# Binding an exposed strand on a Rhizobiaceae DUF1643 protein

A stretch of small residues offers a binder little to bury, and any polar backbone groups it covers need new hydrogen-bond partners to replace water. That was the problem posed by the N-terminal region of this DUF1643 domain-containing protein from Rhizobiaceae, where short strands and loops lie beside a helix.

Target sequence: MTGLQPEACASNAVVSPCGRYRYALGRRWSETGGIVVWIMLNPSQADASSNDPTVRRCISFSRQWGYGAMIAVNLYGLRATNPDELYCEVHPIGPENDTYLAMACREAGSDAGGRGAVVAAWGAHPLARARAGEALRLTGSHMHCLGTTANGCPRHPLYVPSAQPLVSYRQAADA

Starting minibinder: SDEALYAAAERFIERKIREFEARGFRVEKRVVRRRGEVTFTLTLARRDDDDDDDDGEPVPVQIFHFRRRRQ

Co-folded model of the target and the binder:
């Protein structure tokens, strides 16, 4: 997505050959500015050419904060509108999911002199807890969030006001 | 213009293909052009013995979409 003329918007998606997993979704609206990586629970229906409400919120926050691009990655690679469907799948993570999660975080840390950010935004779904530790290990950088729930879970972008500030994400073990 | 968009997108995709080839992939490209936008689908296969029907590791499809910014 980097390197396009300022008047062009670039989008991408990385999907499994069977179509059941989406490992990464990218949007770029500026040739300048860093990349915001959003780590959510699992992918929505959005693809390379379309956005759903969650992706639109991520873009809105990222633009508001002065960034030029976003990448959505997930704790689980399985495409599902209802996250409870993750319980029904034998392999909900997907074989390439952790690779793309780690690559996105490295790209945010190296892009535009390290001006990117990594945002934990996976919410409070019980399956998020099973993966949160691995996501922290894979990021290799300090994480941010849109605030936390009472139990310390990083809030999802659809459930916070549009003026919600980006803050440091602190693990419970850091308390 | 559409031609400027397509040319910029093609240069971007050529760079991406070279990056994948340097990592040991053979890349098959599919292009769909429409007014004001273009989509590339890159299918990756291992360079040494690329049998996509084999039981090798699954390789994710890379889909890139380019559109002129209205703002």
């Amino acid at each position: 997505m980097t390197g396009l003329q300022p008047e062009a918007c670039a989008s991408n998606a990385v999907v499994s050959p069977c179509g059941r997993y989406r490992y990464a979704l990218g949007r770029r609206w500026s040739e300048t500015g860093g990349i915001v990586v959003w780590i959510m629970l699992n992918p929505s229906q959005a693809d390379a050419s379309s956005n759903d409400p969650t992706v639109r919120r991520c873009i809105s926050f990222s633009r508001q904060w002065g960034y030029g691009a976003m990448i959505a990655v997930n704790l689980y690679g399985l495409r599902a509108t209802n996250p409870d469907e993750l319980y029904c799948e034998v392999h909900p993570i997907g074989p390439e999911n952790d690779t793309y999660l780690a690559m996105a975080c490295r790209e945010a840390g190296s892009d535009a002199g390290g001006r990117g950010a990594v945002v934990a935004a996976w919410g409070a779904h019980p399956l998020a807890r099973a993966r949160a530790g691995e996501a922290l290990r894979l990021t290799g950088s300090h994480m941010h969030c849109l605030g936390t729930t009472a139990n310390g879970c990083p809030r999802h972008p659809l459930y916070v006001p549009s003026a919600q500030p980006l803050v440091s994400y602190r693990q419970a073990a850091d308390a | 213009s559409d031609e400027a968009l397509y040319a910029a997108a093609e240069r971007f995709i050529e760079r991406k293909i070279r990056e994948f080839e340097a990592r040991g992939f053979r890349v098959e490209k599919r292009v769909v052009r429409r007014r004001g936008e273009v989509t590339f689908t890159l299918t990756l296969a291992r360079r040494d013995d690329d049998d996509d029907d084999d039981d090798g590791e699954p390789v994710p499809v890379q889909i890139f979409h380019f559109r002129r910014r209205r703002q």

All structures and binding effects here were computed, and none is an experimental finding. Each round was compared with the parent sequence, meaning the best design up to that point.

## The binder's helix and third strand

Round 1 combined R15→Q in the helix with Q62→K in strand 3. The starting binder had no reliable placement on the target, so neither original residue had definable contacts. Predicted affinity was lower, and the variant also lacked a reliable placement, leaving no contacts to explain the drop. The parent sequence stayed.

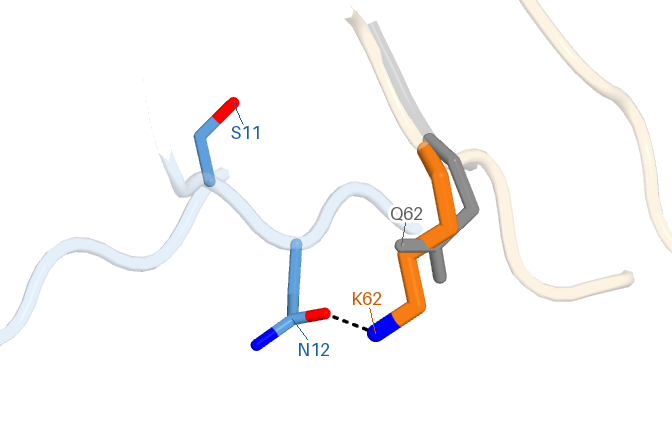
Q62→K near target S11 and N12, with the old binder overlaid on the new pose (old side chain gray, new one orange, target residues blue). Only one of the repeated predictions is pictured each time, with dashes for its possible hydrogen bonds; the description keeps to bonds found in a majority of the models.

Round 2 made R47→L in a loop and F66→L in strand 3, again with no established contacts to start from. This pair was predicted to bind far better and became the parent sequence. A defined complex appeared, with binder L66 against target L4 and A10, a reasonable nonpolar match. Binder L47 had no consistent target contact, but it may have acted indirectly, so neither substitution could take sole credit.

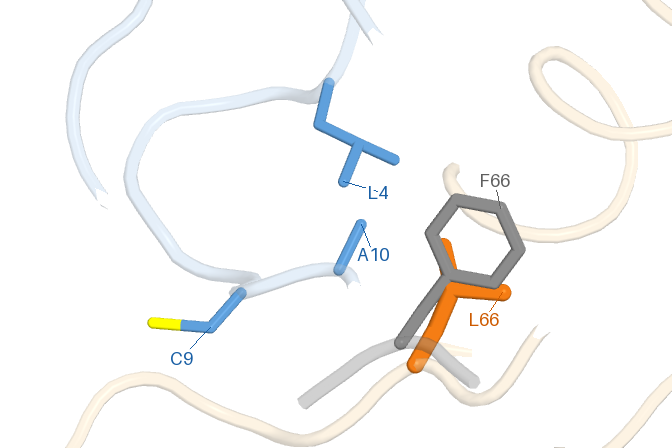
F66→L beside target L4, C9 and A10.

Round 3 tried Q62→M and L66→F. Binder Q62 had rested on target V14 and hydrogen-bonded to target Y100, while L66 had touched target L4 and A10. The substitutions were expected to hurt badly and were dropped. The model could no longer place the binder reliably. Methionine is a poor substitute for a hydrogen-bonding amide, which may have mattered, though the phenylalanine could also have contributed.

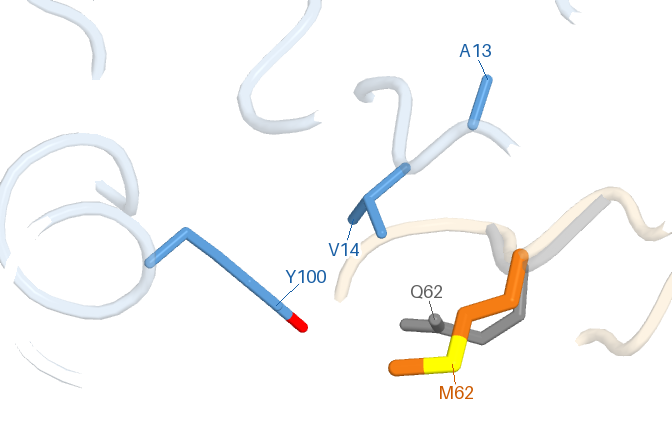
Q62→M with target A13, V14 and Y100.

Round 4 paired F12→W with L66→F. Binder F12 had lain against target M1 and L4, and L66 against target L4 and A10. The variant was predicted to bind worse and was set aside. W12 made no lasting target contact, and F66 touched target A8 instead. Both positions had lost target L4, suggesting that the larger side chains fitted this surface less well.

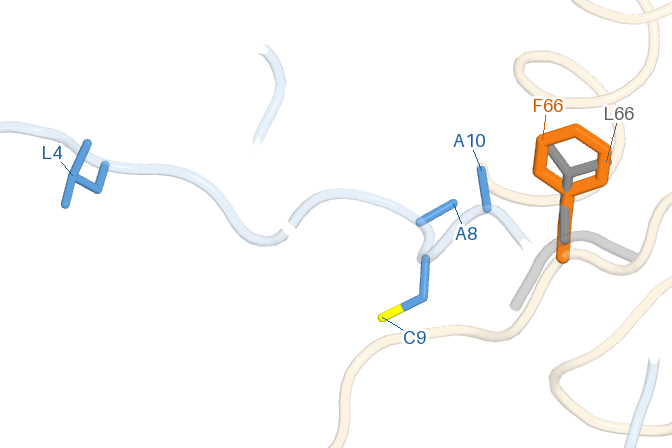
L66→F among target L4, A8, C9 and A10.

## The surface around target V14 and V15

Round 5 introduced R33→E in strand 1 and P60→I in strand 3. Binder R33 had no regular target partner, whereas P60 sat against target V14, Y23, E96 and Y100. Predicted affinity was higher, and both substitutions were carried forward.

I60 kept the same neighbors, and E33 stayed out of contact. Elsewhere, binder R46 gained a salt bridge to target E96, and binder V61 settled onto target V15. Binder Q62 exchanged its contacts with target V14 and Y100 for a hydrogen bond to the target A13 backbone. Isoleucine favors strands and restores the backbone NH that proline lacks, so it may have steadied this segment, although its effect was not isolated.

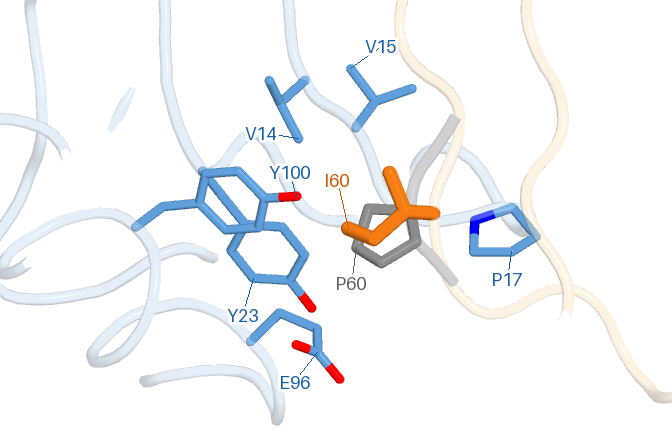
P60→I surrounded by target V14, Y23, E96 and Y100.

Round 6 brought L5→F, V61→D and R68→L. Binder L5 had no persistent contact, and R68 only grazed target E7. Binder V61 paired backbone to backbone with target V15 and leaned on target V15 and P17. The trio was predicted to weaken binding greatly and was rejected. No dependable complex remained. Placing a carboxylate against nonpolar side chains was a plausible cause, especially as aspartate also disfavors strands.

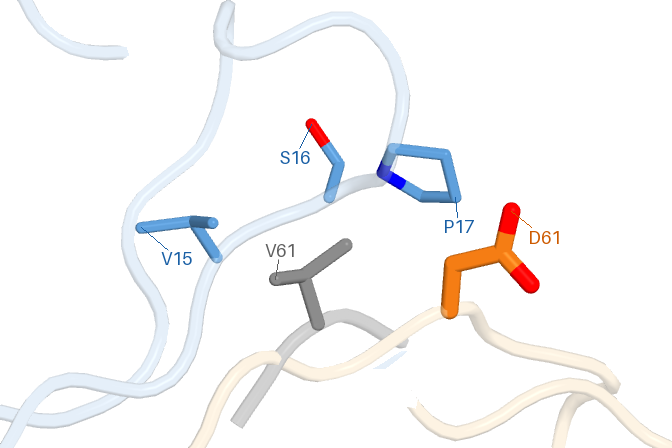
V61→D near target V15, S16 and P17, with the variant overlaid on the earlier pose.

Round 7 tested P58→G and I63→F. Binder P58 had touched target P17, while I63 paired with the backbone of target A13 and contacted target A48. By the model, this variant was much less likely to bind, so the parent sequence stood. Its position on the target became uncertain. Glycine may have loosened the loop, or the aromatic ring may have crowded target A48.

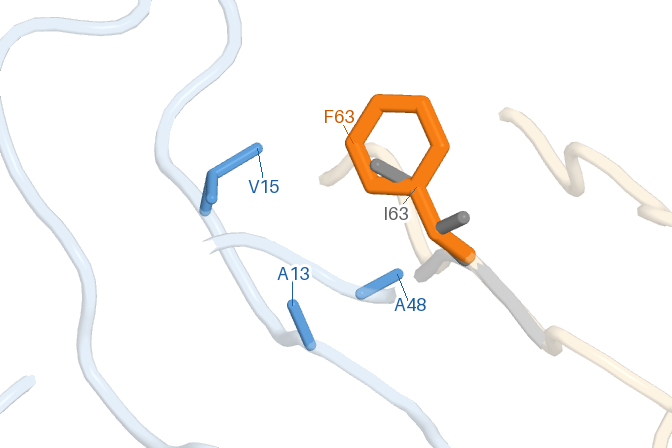
I63→F near target A13, V15 and A48, superimposed on the earlier pose.

## The target's N-terminal end

Round 8 combined E10→A, F64→Y and L66→F. Binder E10 had no stable target contact, F64 lay on target N12, and L66 by then only brushed target C9. The combination was expected to help and became the parent sequence.

Binder Y64 stayed on target N12, F66 met target A10, and the new helix alanine stayed off the target. Binder Q62 regained target V14 and its hydrogen bond to target Y100, giving up the bond to target A13. Alanine may have stabilized the helix, and tyrosine may have suited the polar asparagine. F66 had featured in two losing variants, so its value possibly depended on the accompanying substitutions.

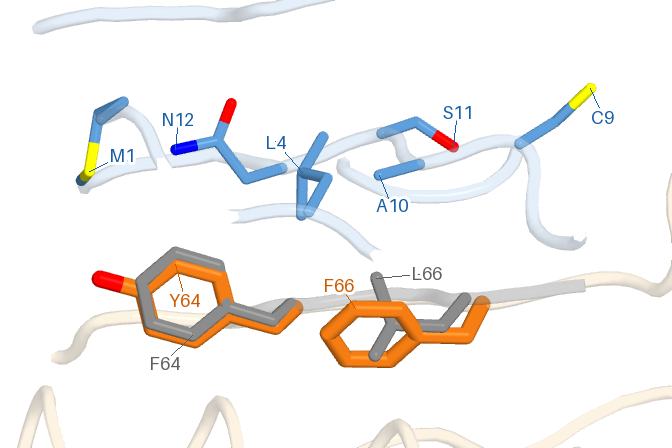
F64→Y and L66→F alongside target L4, C9, A10 and N12.

Round 9 made F12→W and, in strand 2, T39→I. Binder F12 had covered target G3 and L4, and T39 had no consistent partner on the target. Predicted affinity was far lower, and neither substitution was kept. The binder lost its defined placement. Tryptophan had now appeared in two losing pairs, hinting that it was too bulky here, though it was never tested alone.

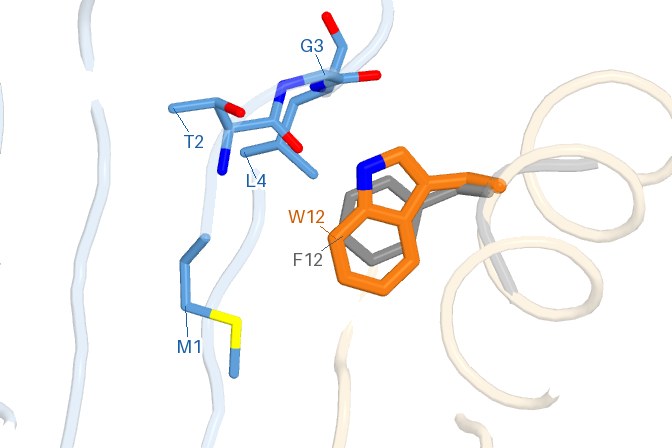
F12→W near target M1, T2, G3 and L4, overlaid on the earlier pose.

Round 10 changed the helix with K16→L and F20→L, at positions that had no sustained target contact. Predicted affinity was essentially unchanged, and the parent sequence was retained. Neither leucine engaged the target. Binder F12 traded target L4 for M1, binder R15 also reached target M1, and binder Y64 hydrogen-bonded to the target G3 backbone. These shifts apparently balanced out.

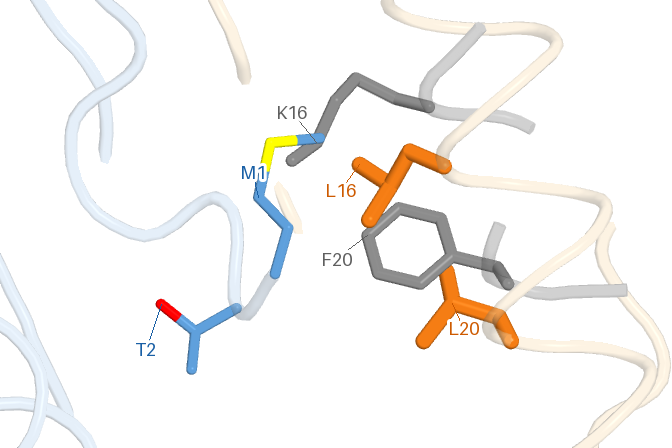
K16→L and F20→L shown with target M1 and T2.

## The middle of the paired strands

Round 11 paired R15→F with I63→M. Binder R15 had skimmed target T2 and G3, and I63 had held its backbone pairing with target A13 and its contact with target A48. The pair was expected to hurt severely and was discarded. No trustworthy arrangement emerged. Methionine lacks isoleucine's strand-favoring β-branch, which offered one explanation, but the helix substitution could not be excluded.

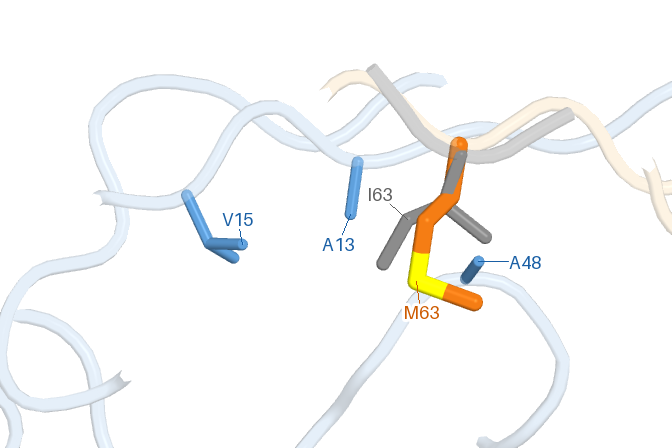
I63→M near target A13, V15 and A48, placed on the earlier pose.

Round 12 altered two neighbors with Q62→F and I63→T. Binder Q62 had contacted target V14 and Y100, and I63 target A13 and A48. The result was predicted to bind far worse and was not adopted. The model found no convincing complex. Phenylalanine could not reproduce the glutamine's hydrogen bond, while threonine kept the β-branch but offered less nonpolar surface. Either loss may have counted.

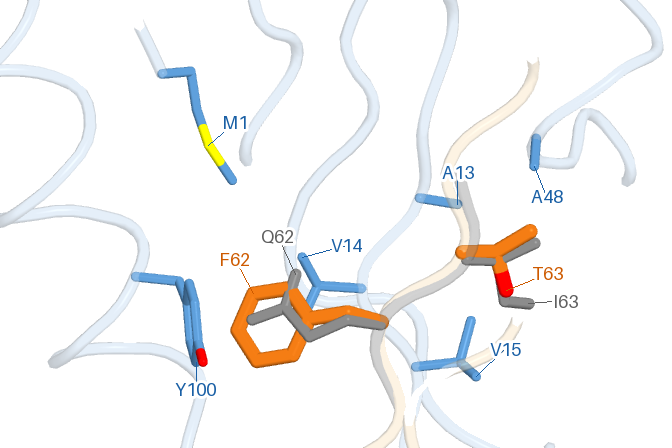
Q62→F and I63→T near target A13, V14, A48 and Y100, overlaid on the earlier pose.

Round 13 tried Q62→R and R68→E. Binder Q62 had touched target V14 and hydrogen-bonded to target Y100, and R68 had lightly contacted target E7. These substitutions were predicted to weaken binding sharply and were dropped. Placement was again unreliable. Arginine can donate hydrogen bonds, but its length and charge may have fitted poorly, and binder E68 could have repelled target E7.

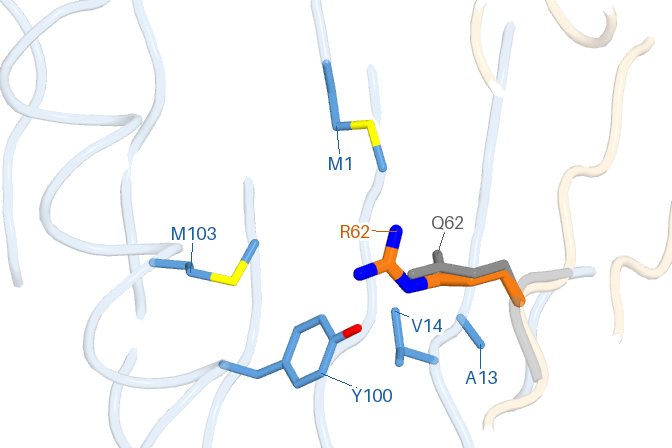
Q62→R near target A13, V14, Y100 and M103, superimposed on the earlier pose.

Round 14 combined I63→L with F66→R. Binder I63 had engaged target A13 and A48, and F66 had rested on target A10. The model rated the variant much less likely to bind, leaving the parent sequence in place. No clear binding arrangement survived. Leucine has isoleucine's size but branches differently, so shape may have mattered, as may the new charge beside target A10.

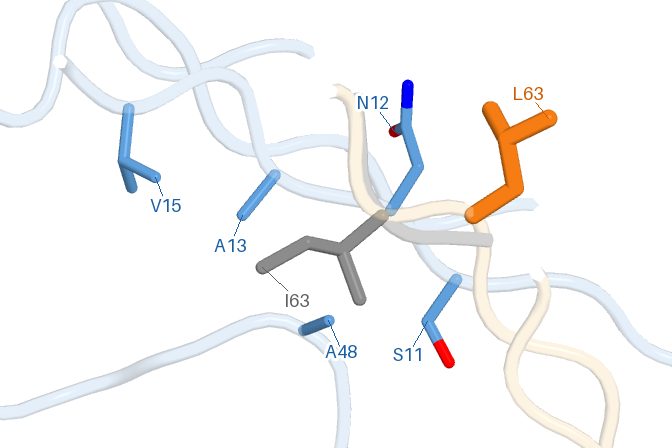
I63→L near target A13, V15 and A48, laid over the earlier pose.

Round 15 made V59→K and V61→A. Binder V59 had glanced off target P17 and E96, while V61 paired with the target V15 backbone and touched target V15 and P17. Predicted affinity was much lower, and the pair was rejected. Binder K59 only grazed target S16, P17 and E96, and binder F12 picked up target P6. Binder A61 preserved the backbone pairing but lost both side-chain contacts, suggesting that pairing needed nonpolar support.

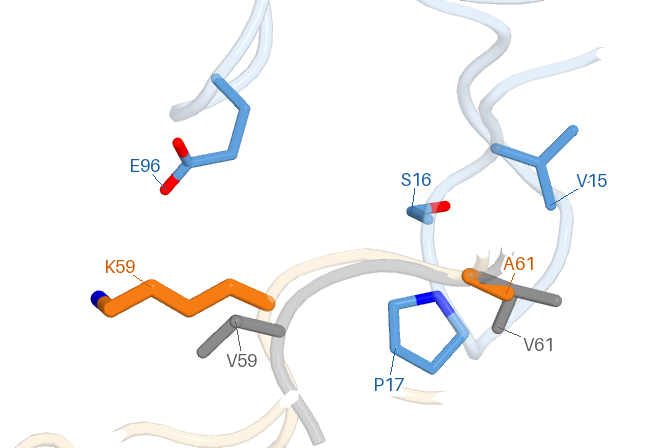
V59→K and V61→A beside target V15, S16, P17 and E96.

## The whole interface

The best design came from round 8 and was predicted to bind far better than the start, with a confidently modelled interface. It carried E10→A, R33→E, R47→L, P60→I and F64→Y, while position 66 had returned to phenylalanine.

Final minibinder: SDEALYAAAARFIERKIREFEARGFRVEKRVVERRGEVTFTLTLARLDDDDDDDDGEPVIVQIYHFRRRRQ

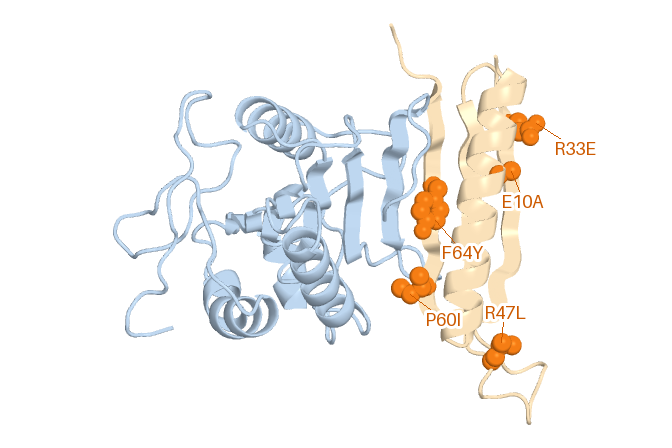
The final complex, with the target pale blue, the binder pale orange and side chains that differ from the start as orange spheres.

The predictions favored a binder strand that extends the target's sheet. Binder V61, I63, H65, R67 and R69 paired with the backbones of target V15, A13, S11, C9 and E7, respectively. Binder R69 also hydrogen-bonded to the backbones of target P6, A8 and W29.

Along that strand, they favored β-branched nonpolar side chains: I60 against target V14 and the nearby tyrosines, V61 against target V15 and P17, and I63 against target A48. Binder Q62 supplied a neutral amide for target Y100, Y64 covered target N12, and position 66 accepted leucine or phenylalanine depending on context. Binder F12 and P58 provided flanking contacts with target L4 and P17.

The predictions argued against tryptophan at binder position 12, a charged or smaller residue at 61, arginine at 66, and each tested replacement of Q62 or I63. Since every round changed more than one residue, these preferences remained inferences from combinations.